# Minibinder variants against a Pseudomonadota phospholipid-binding protein

The target was a PBP-family phospholipid-binding protein from Pseudomonadota.

Target sequence: MSQHGFTLTSPDIVAGASIDARFEFDDFGCGGENRSPVLRWSGAPEGTKSFAVTCYDPDAPTGSGFWHWYVIDLPPGTAELAADAGARGGANLPQGARHIRNDYGQYAWGGMCPPPGDKPHRYVFTVHALSVPRIDVPDDAPAALAGFNVNAHTLTKASFTATYGR

Starting binder sequence: RNARLSWLSKLMTYAVKEAVRRGNRSAAEEALRKYRYYQERHPEYLSEEKFQELLELSRRRFQ

Here is the predicted structure of the unmutated complex.
């Protein structure tokens, strides 16, 4: 708050620590619950018209990382995504908000499922405060197109990183 | 290192199936192209038999 003003935290995930196994994906040989963690933010700058929230693994061996969660068009009064806000089908998102498909191909949170034996992967949770009320992309836009448009309208962002390996 | 290629194979398969399930033709076509790209480099992990199964799944969905 004092230096940056815009902050992102989670009661479920300690920044810099290992993420609990219950947040694993529920398929792929992973046995988690595929329920998204609680995320909370505060200190959005004046002029914020919407938010975007993401979870990104830069360490996934895809050549392009792995987008685990991508939410856009969150109303400007939003300061929290509750537990399981990322449920498949978008039923638990605030009105007006929507998923960009994750790299499992789902419009949802998709939990961690890194290759067994890899060095723990980083999972970067980010909230963007945006200068527009909606991001103008098709419903089926890939994360790259969404990201280009989100970044173009980002006033500021906040993030924390946690790790997971199995 | 084999675990990473096995993981990649599962991911490519899952991406095609999910795009087909949701009725997203462009995503399914993209996923099939990526399967081919990795298959050419790692045929022991991404088989032609599996590719043809996925292609047929997509063909039936989007006919």

All structures and binding effects described here were predicted by computation, not measured in a laboratory.

## Candidate 1: p.Ser6Glu/p.Tyr14Phe/p.Arg22Gln

These mutations all lay in the binder's first helix. The starting design could not be placed reliably on the target, so Ser6, Tyr14 and Arg22 had no assignable contacts. The candidate ranked higher and became the parent sequence.

Phe14 rested against target Phe25, Phe28, Tyr104 and Gln106. Gln22 hydrogen-bonded to the backbone of target Gly105 and leaned on Tyr107, while Glu6 found no steady partner. The largely aromatic patch may prefer a ring without a hydroxyl, but no single mutation could be credited.

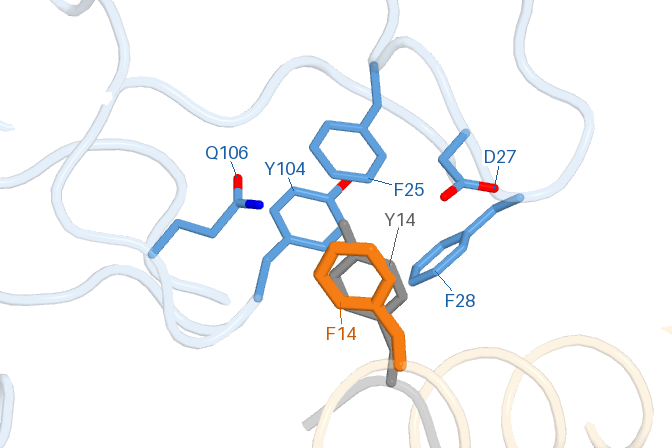
The p.Tyr14Phe site, with the old side chain in gray, the new one in orange, and target residues including Phe25, Phe28 and Tyr104 in blue. Only one of the repeated predictions is pictured each time, with dashes for its possible hydrogen bonds; only those that persist from model to model count as bonds in the text.

## Candidate 2: p.Ala15Gln

Binder Ala15, in helix 1, had no persistent contact with the target. Glutamine there was predicted to stabilize the complex greatly and was carried forward.

Gln15 hydrogen-bonded to the backbone of target Asp103, and binder Phe14 gained contact with target Asp27. The longer side chain probably anchored the helix by reaching a polar group that a methyl could not engage.

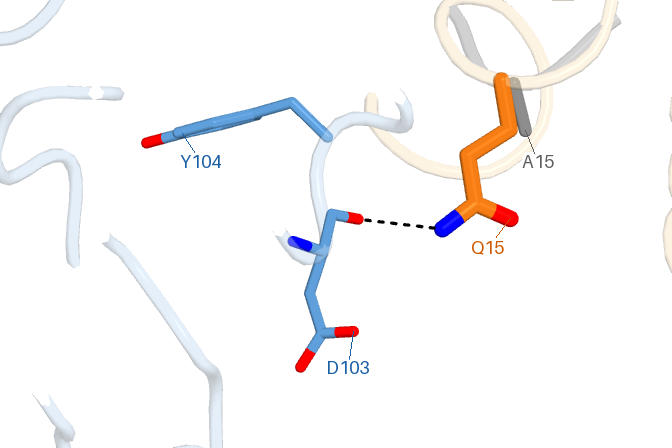
The p.Ala15Gln site with target Asp103 and Tyr104.

## Candidate 3: p.Phe14Met

Methionine replaced binder Phe14, which lay against target Phe25, Asp27, Phe28, Tyr104 and Gln106. The candidate ranked lower, and the parent sequence stayed.

Met14 kept those partners except Gln106. Binder Lys10 gained a hydrogen bond to the backbone of target Phe28, and binder Arg21 came against the similarly charged target Arg88. A flexible thioether may have filled the patch less well than a flat ring, and charge repulsion may have added to the cost.

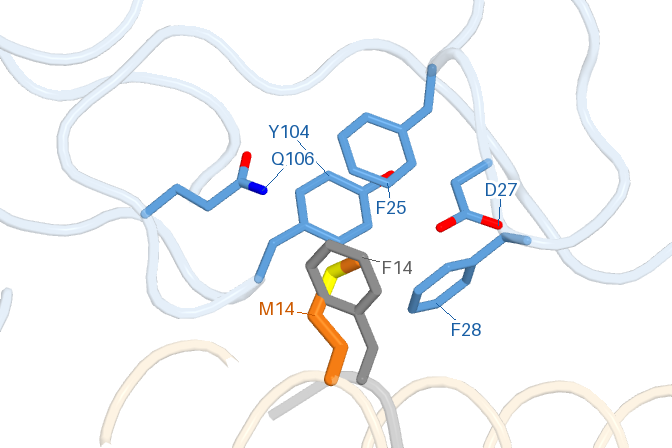
The p.Phe14Met site with target Phe25, Phe28, Tyr104 and Gln106.

## Candidate 4: p.Arg4Ala/p.Arg21Leu

Near the start of helix 1, binder Arg4 lay along target Pro61 and Pro115 and formed a salt bridge with Asp118. Binder Arg21 had no steady partner. Replacing both was expected to hurt, and neither mutation was kept.

Ala4 reached only target Pro61, Leu21 made no lasting contact, and binder Phe14 lost target Gln106. Losing the salt bridge and part of the proline packing seemed the likeliest cause, although position 4 was not tested alone.

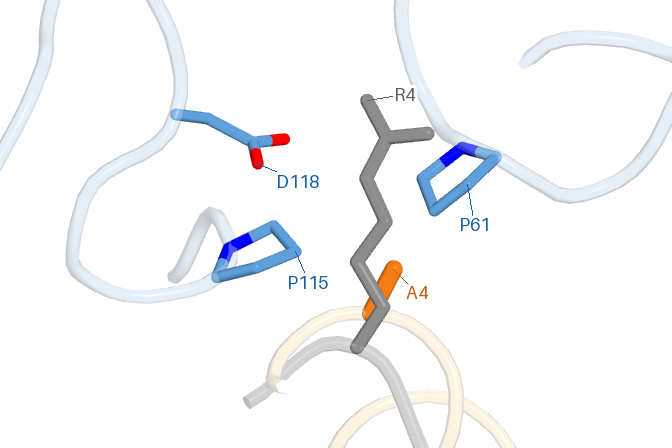
The p.Arg4Ala site with target Pro61, Pro115 and Asp118.

## Candidate 5: p.Arg4Met/p.Phe14Asn

This pair replaced binder Arg4, the partner of target Asp118 and the nearby prolines, and binder Phe14 on the aromatic patch. It was predicted to diminish binding severely and was dropped.

The binder no longer had a reliable position on the target. Methionine cannot form a salt bridge, and asparagine offers little nonpolar surface, so two attachment points probably weakened at once.

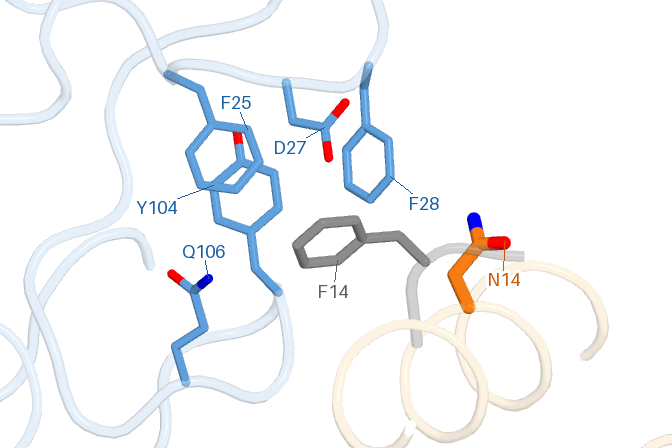
The p.Phe14Asn site with target Phe25, Phe28 and Tyr104.

## Candidate 6: p.Phe14His

Here histidine alone took the place of binder Phe14 on the patch around target Phe25, Phe28 and Tyr104. The candidate ranked far lower and was set aside.

His14 still touched those rings and hydrogen-bonded to the Tyr104 backbone, but lost target Asp27 and Gln106. Binder Glu18 traded its hydrogen bond to Gln106 for a salt bridge with target Arg88, which binder Arg21 also approached. The new polar bonds apparently could not compensate for a smaller, more polar ring on a hydrophobic surface.

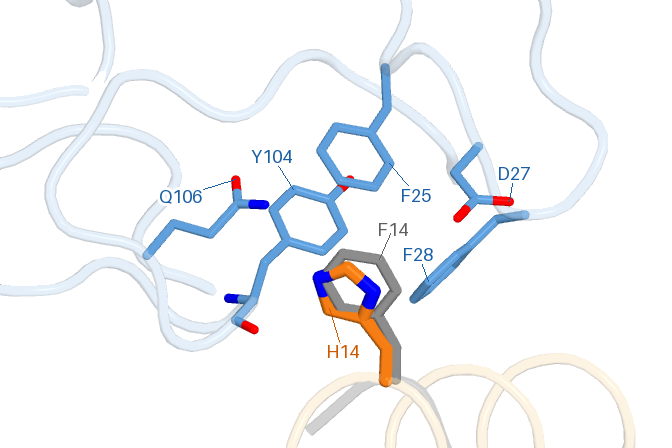
The p.Phe14His site with target Phe25, Asp27, Phe28, Tyr104 and Gln106.

## Candidate 7: p.Lys10Ile

Binder Lys10, in helix 1, leaned on target Phe28. Isoleucine in its place was predicted to destabilize the complex, so lysine stayed.

Ile10 touched the same ring, and the contacts did not explain the difference. A beta-branched side chain may simply have suited this helical position less well.

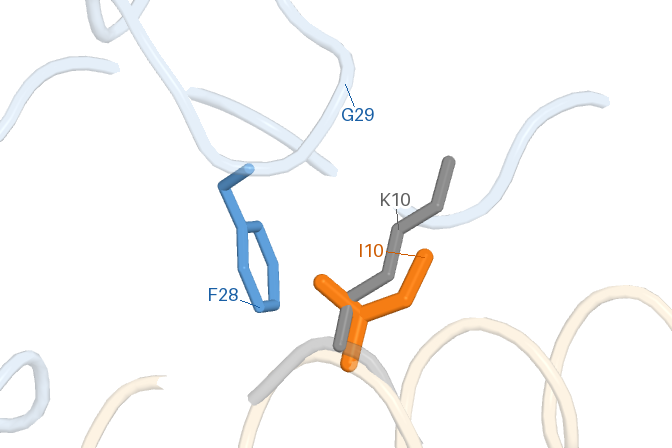
The p.Lys10Ile site with target Phe28 and Gly29.

## Candidate 8: p.Arg4Leu/p.Glu18Leu

Leucines replaced binder Arg4, which paired with target Asp118, and binder Glu18, which lay against target Gly105 and Gln106 and hydrogen-bonded to the latter. The combination was expected to hurt badly and was not kept.

No dependable binding arrangement emerged. Leucine can supply neither polar interaction, which could explain the result, but the two effects could not be separated.

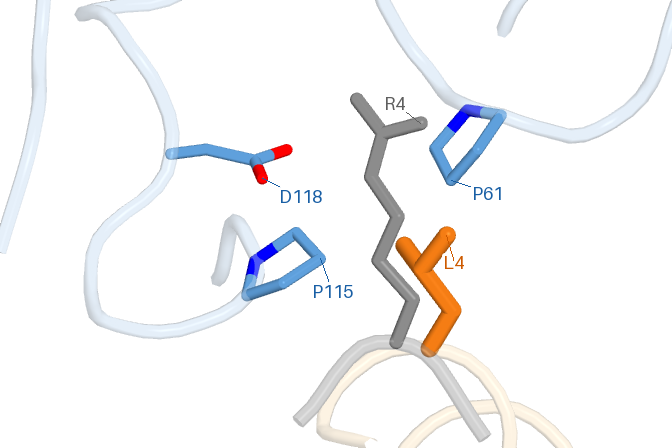
The p.Arg4Leu site with target Pro61, Pro115 and Asp118.

## Candidate 9: p.Met12Tyr/p.Gln22Asn

In helix 1, binder Met12 had no steady target contact, whereas Gln22 bonded to the backbone of target Gly105 and touched Tyr107. The pair of mutations was predicted to boost binding and gave the new parent sequence.

Asn22 preserved the hydrogen bond but no longer reached Tyr107, and Tyr12 had no regular partner. The contacts did not account for the gain, which could have come from either mutation.

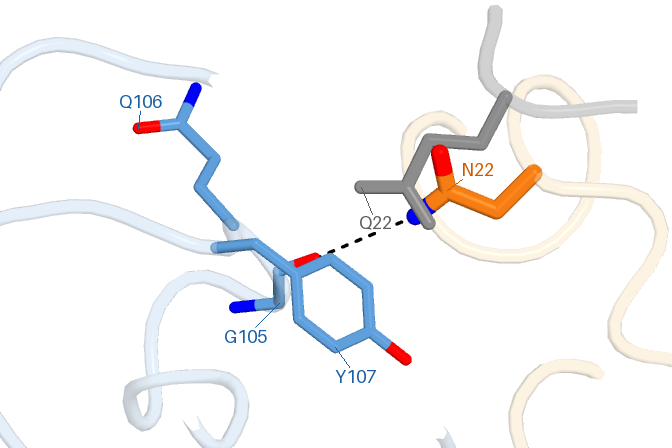
The p.Gln22Asn site with target Gly105, Gln106 and Tyr107.

## Candidate 10: p.Ala3Leu/p.Glu18Asp

Binder Ala3 only grazed target Pro115 and Pro116, while Glu18, farther along helix 1, engaged target Gly105 and Gln106. This candidate ranked far below the parent sequence and was discarded.

Leu3 remained marginal. Asp18 kept the hydrogen bond to Gln106 but lost Gly105, and binder Asn22 lost its bond to that glycine too, although binder Leu11 gained target Tyr104. The shorter acid may have shifted the helix against this loop, but a contribution from Leu3 could not be excluded.

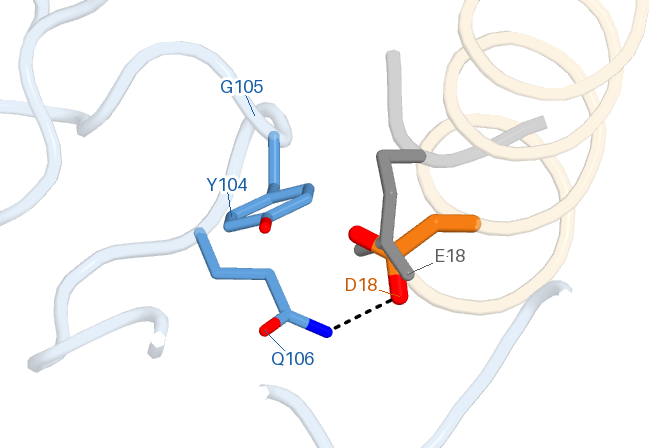
The p.Glu18Asp site with target Tyr104, Gly105 and Gln106.

## Candidate 11: p.Glu53Arg

Binder Glu53 sat in helix 3 without a steady target contact. Reversing its charge left the ranking essentially unchanged, and the parent sequence was retained. Arg53 found no partner either, consistent with a position outside the interface.

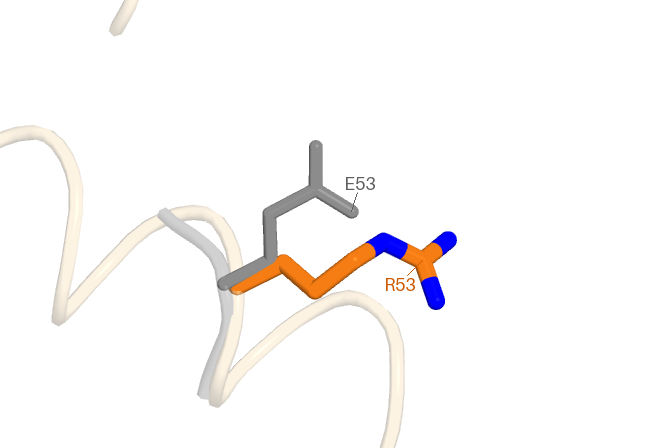
The p.Glu53Arg site, with no target residue near enough to draw.

## Candidate 12: p.Arg4Phe/p.Phe14Tyr/p.Asn22Ile

These mutations altered binder Arg4, Phe14 and Asn22, which held the target's Asp118, aromatic patch and Gly105 backbone, respectively. Together they were predicted to destabilize the complex greatly, and none was kept.

The binder could not be docked with confidence. Phe4 and Ile22 lacked the polar groups of their predecessors, and Tyr14 restored a hydroxyl, so any of the mutations might have contributed.

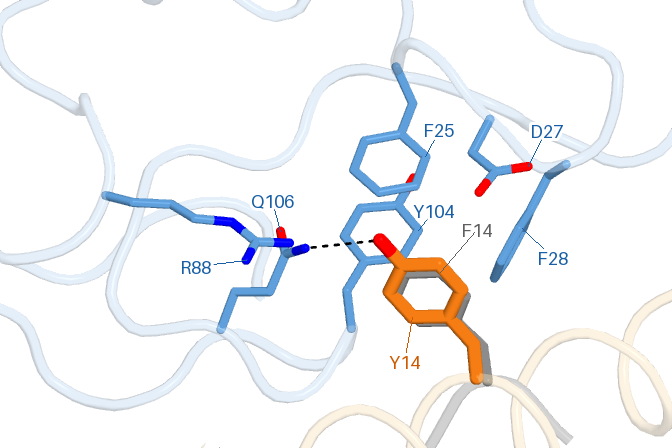
The p.Phe14Tyr site with target Phe25, Phe28, Arg88 and Tyr104.

## Candidate 13: p.Ser9Ala/p.Lys34Phe/p.Tyr37Phe

Binder Ser9 in helix 1, and Lys34 and Tyr37 in helix 2, had no lasting target contacts. Mutating them was predicted to diminish binding sharply, so the parent sequence stood.

The replacements did not engage the target either, and the only new contact was between binder Arg21 and target Arg88. That hardly explained so large a drop; an effect on the binder's own fold was one possibility.

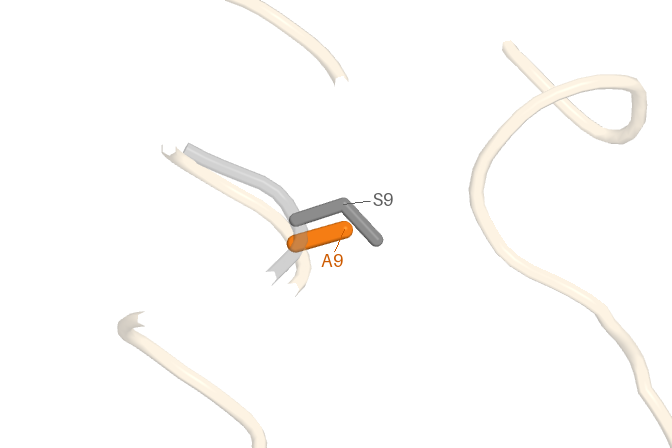
The p.Ser9Ala site, with no target residue close enough to show.

## Candidate 14: p.Leu8Phe/p.Asn24Phe

Binder Leu8 in helix 1 brushed target Pro61, and binder Asn24, in the following loop, lightly touched target Arg101 and Asp140. With phenylalanine at both positions, the candidate ranked far lower and was dropped.

Phe8 pressed against target Pro61 and Thr62, and Phe24 against target Tyr107 and Asp140, but binder Asn22 lost its hydrogen bond to target Gly105. The bulky rings may have gained their contacts by displacing the helix.

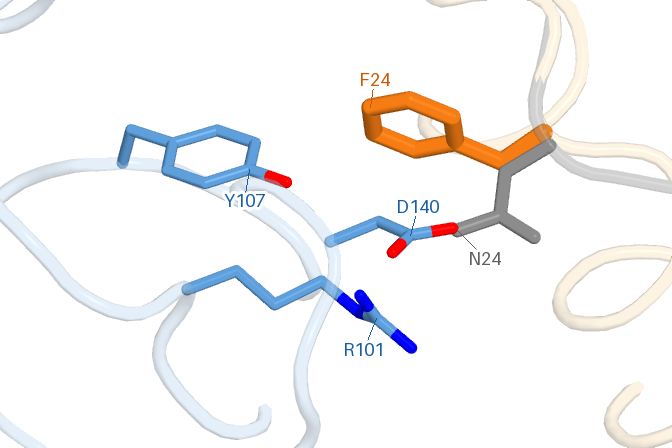
The p.Asn24Phe site with target Arg101, Tyr107 and Asp140.

## Candidate 15: p.Phe14Ala/p.Ala27Leu

Binder Phe14 covered target Phe25, Phe28, Tyr104 and Gln106, while Ala27 in binder helix 2 just reached target Arg101. The two mutations were expected to hurt considerably and were not carried forward.

Ala14 retained only Phe28, and Leu27 settled against Arg101. Binder Leu11 lost target Phe28 and binder Asn22 lost its hydrogen bond, although binder Lys10 bonded to the Phe28 backbone. Uncovering the aromatic patch was a plausible cause, though Leu27 may also have mattered.

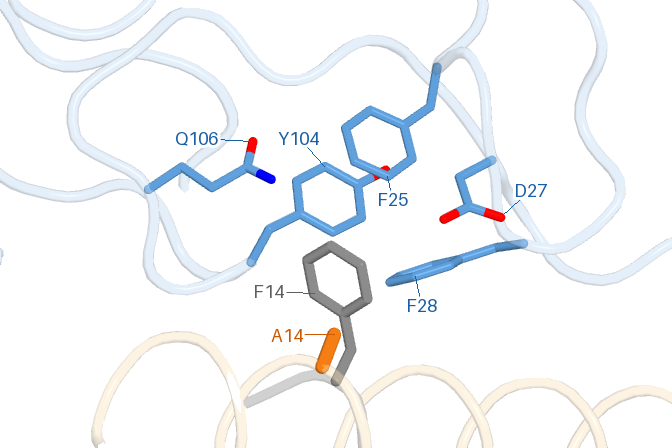
The p.Phe14Ala site with target Phe25, Phe28, Tyr104 and Gln106.

## Candidate 16: p.Phe14Met/p.Asn24Glu

Methionine replaced binder Phe14 on the aromatic patch, and glutamate replaced binder Asn24, which skimmed target Arg101 and Asp140. The pair was predicted to stabilize the complex and was adopted.

Met14 contacted target Phe25, Phe28 and Tyr104 but not Gln106. Glu24 formed a salt bridge with target Arg101 and both hydrogen-bonded to and rested on target Tyr107, which binder Asn22 now touched as well. Because p.Phe14Met alone had ranked lower in an earlier parent sequence, Glu24 probably supplied the gain, despite lying near the negative charge of target Asp140.

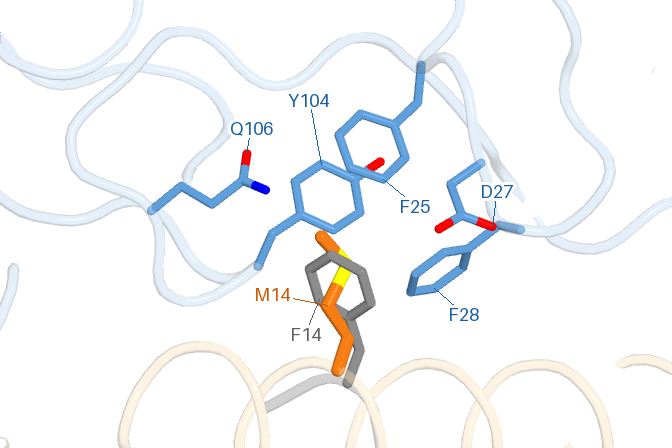
The p.Phe14Met site with target Phe25, Asp27, Phe28, Tyr104 and Gln106.

## The resulting design and what the predictions favored

Candidate 16 was the best overall, ranking far higher than the start with a confidently predicted interface. It carried p.Ser6Glu/p.Met12Tyr/p.Tyr14Met/p.Ala15Gln/p.Arg22Asn/p.Asn24Glu.

Final binder sequence: RNARLEWLSKLYTMQVKEAVRNGERSAAEEALRKYRYYQERHPEYLSEEKFQELLELSRRRFQ

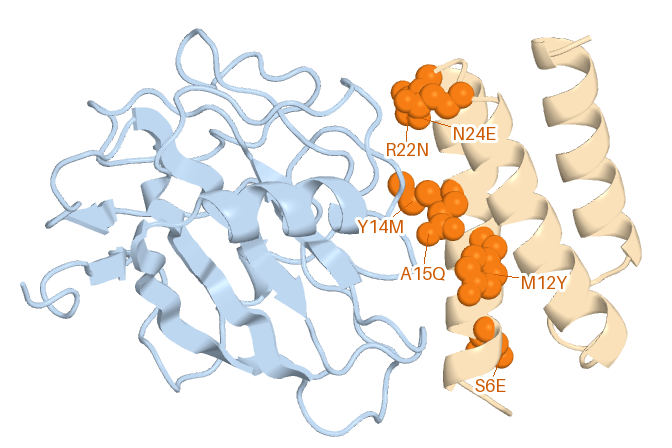
The whole final complex, with the target in pale blue, the binder in pale orange and side chains that differ from the start as orange spheres.

The predictions favored a binder that laid helix 1 across the target's loops, with a hydrophobic center. Binder Trp7 contacted target Phe28, Pro61, Thr62, Phe66 and Pro115 and hydrogen-bonded to the Cys113 backbone, while binder Leu11 covered target Phe28 and Phe66; neither was varied. Position 14 called for a large nonpolar side chain: in direct comparisons, phenylalanine ranked above methionine and far above histidine. Phe14 together with Glu24 remained untested. At position 10, lysine was preferred to isoleucine.

Around that center, the predictions favored polar side chains able to reach specific partners. The clearest case was binder Gln15, bonded to the backbone of target Asp103. Combined mutations also supported arginine at 4 for target Asp118, glutamate at 18 for target Gln106 (and Arg88 in the final model), an amide at 22 for target Gly105, and glutamate at 24 for target Arg101 and Tyr107.

The changes to avoid, by these predictions, were small or polar residues at 14, nonpolar replacements for the polar anchors, and paired bulky rings at 8 and 24. Even positions without target contacts could not be assumed free to change.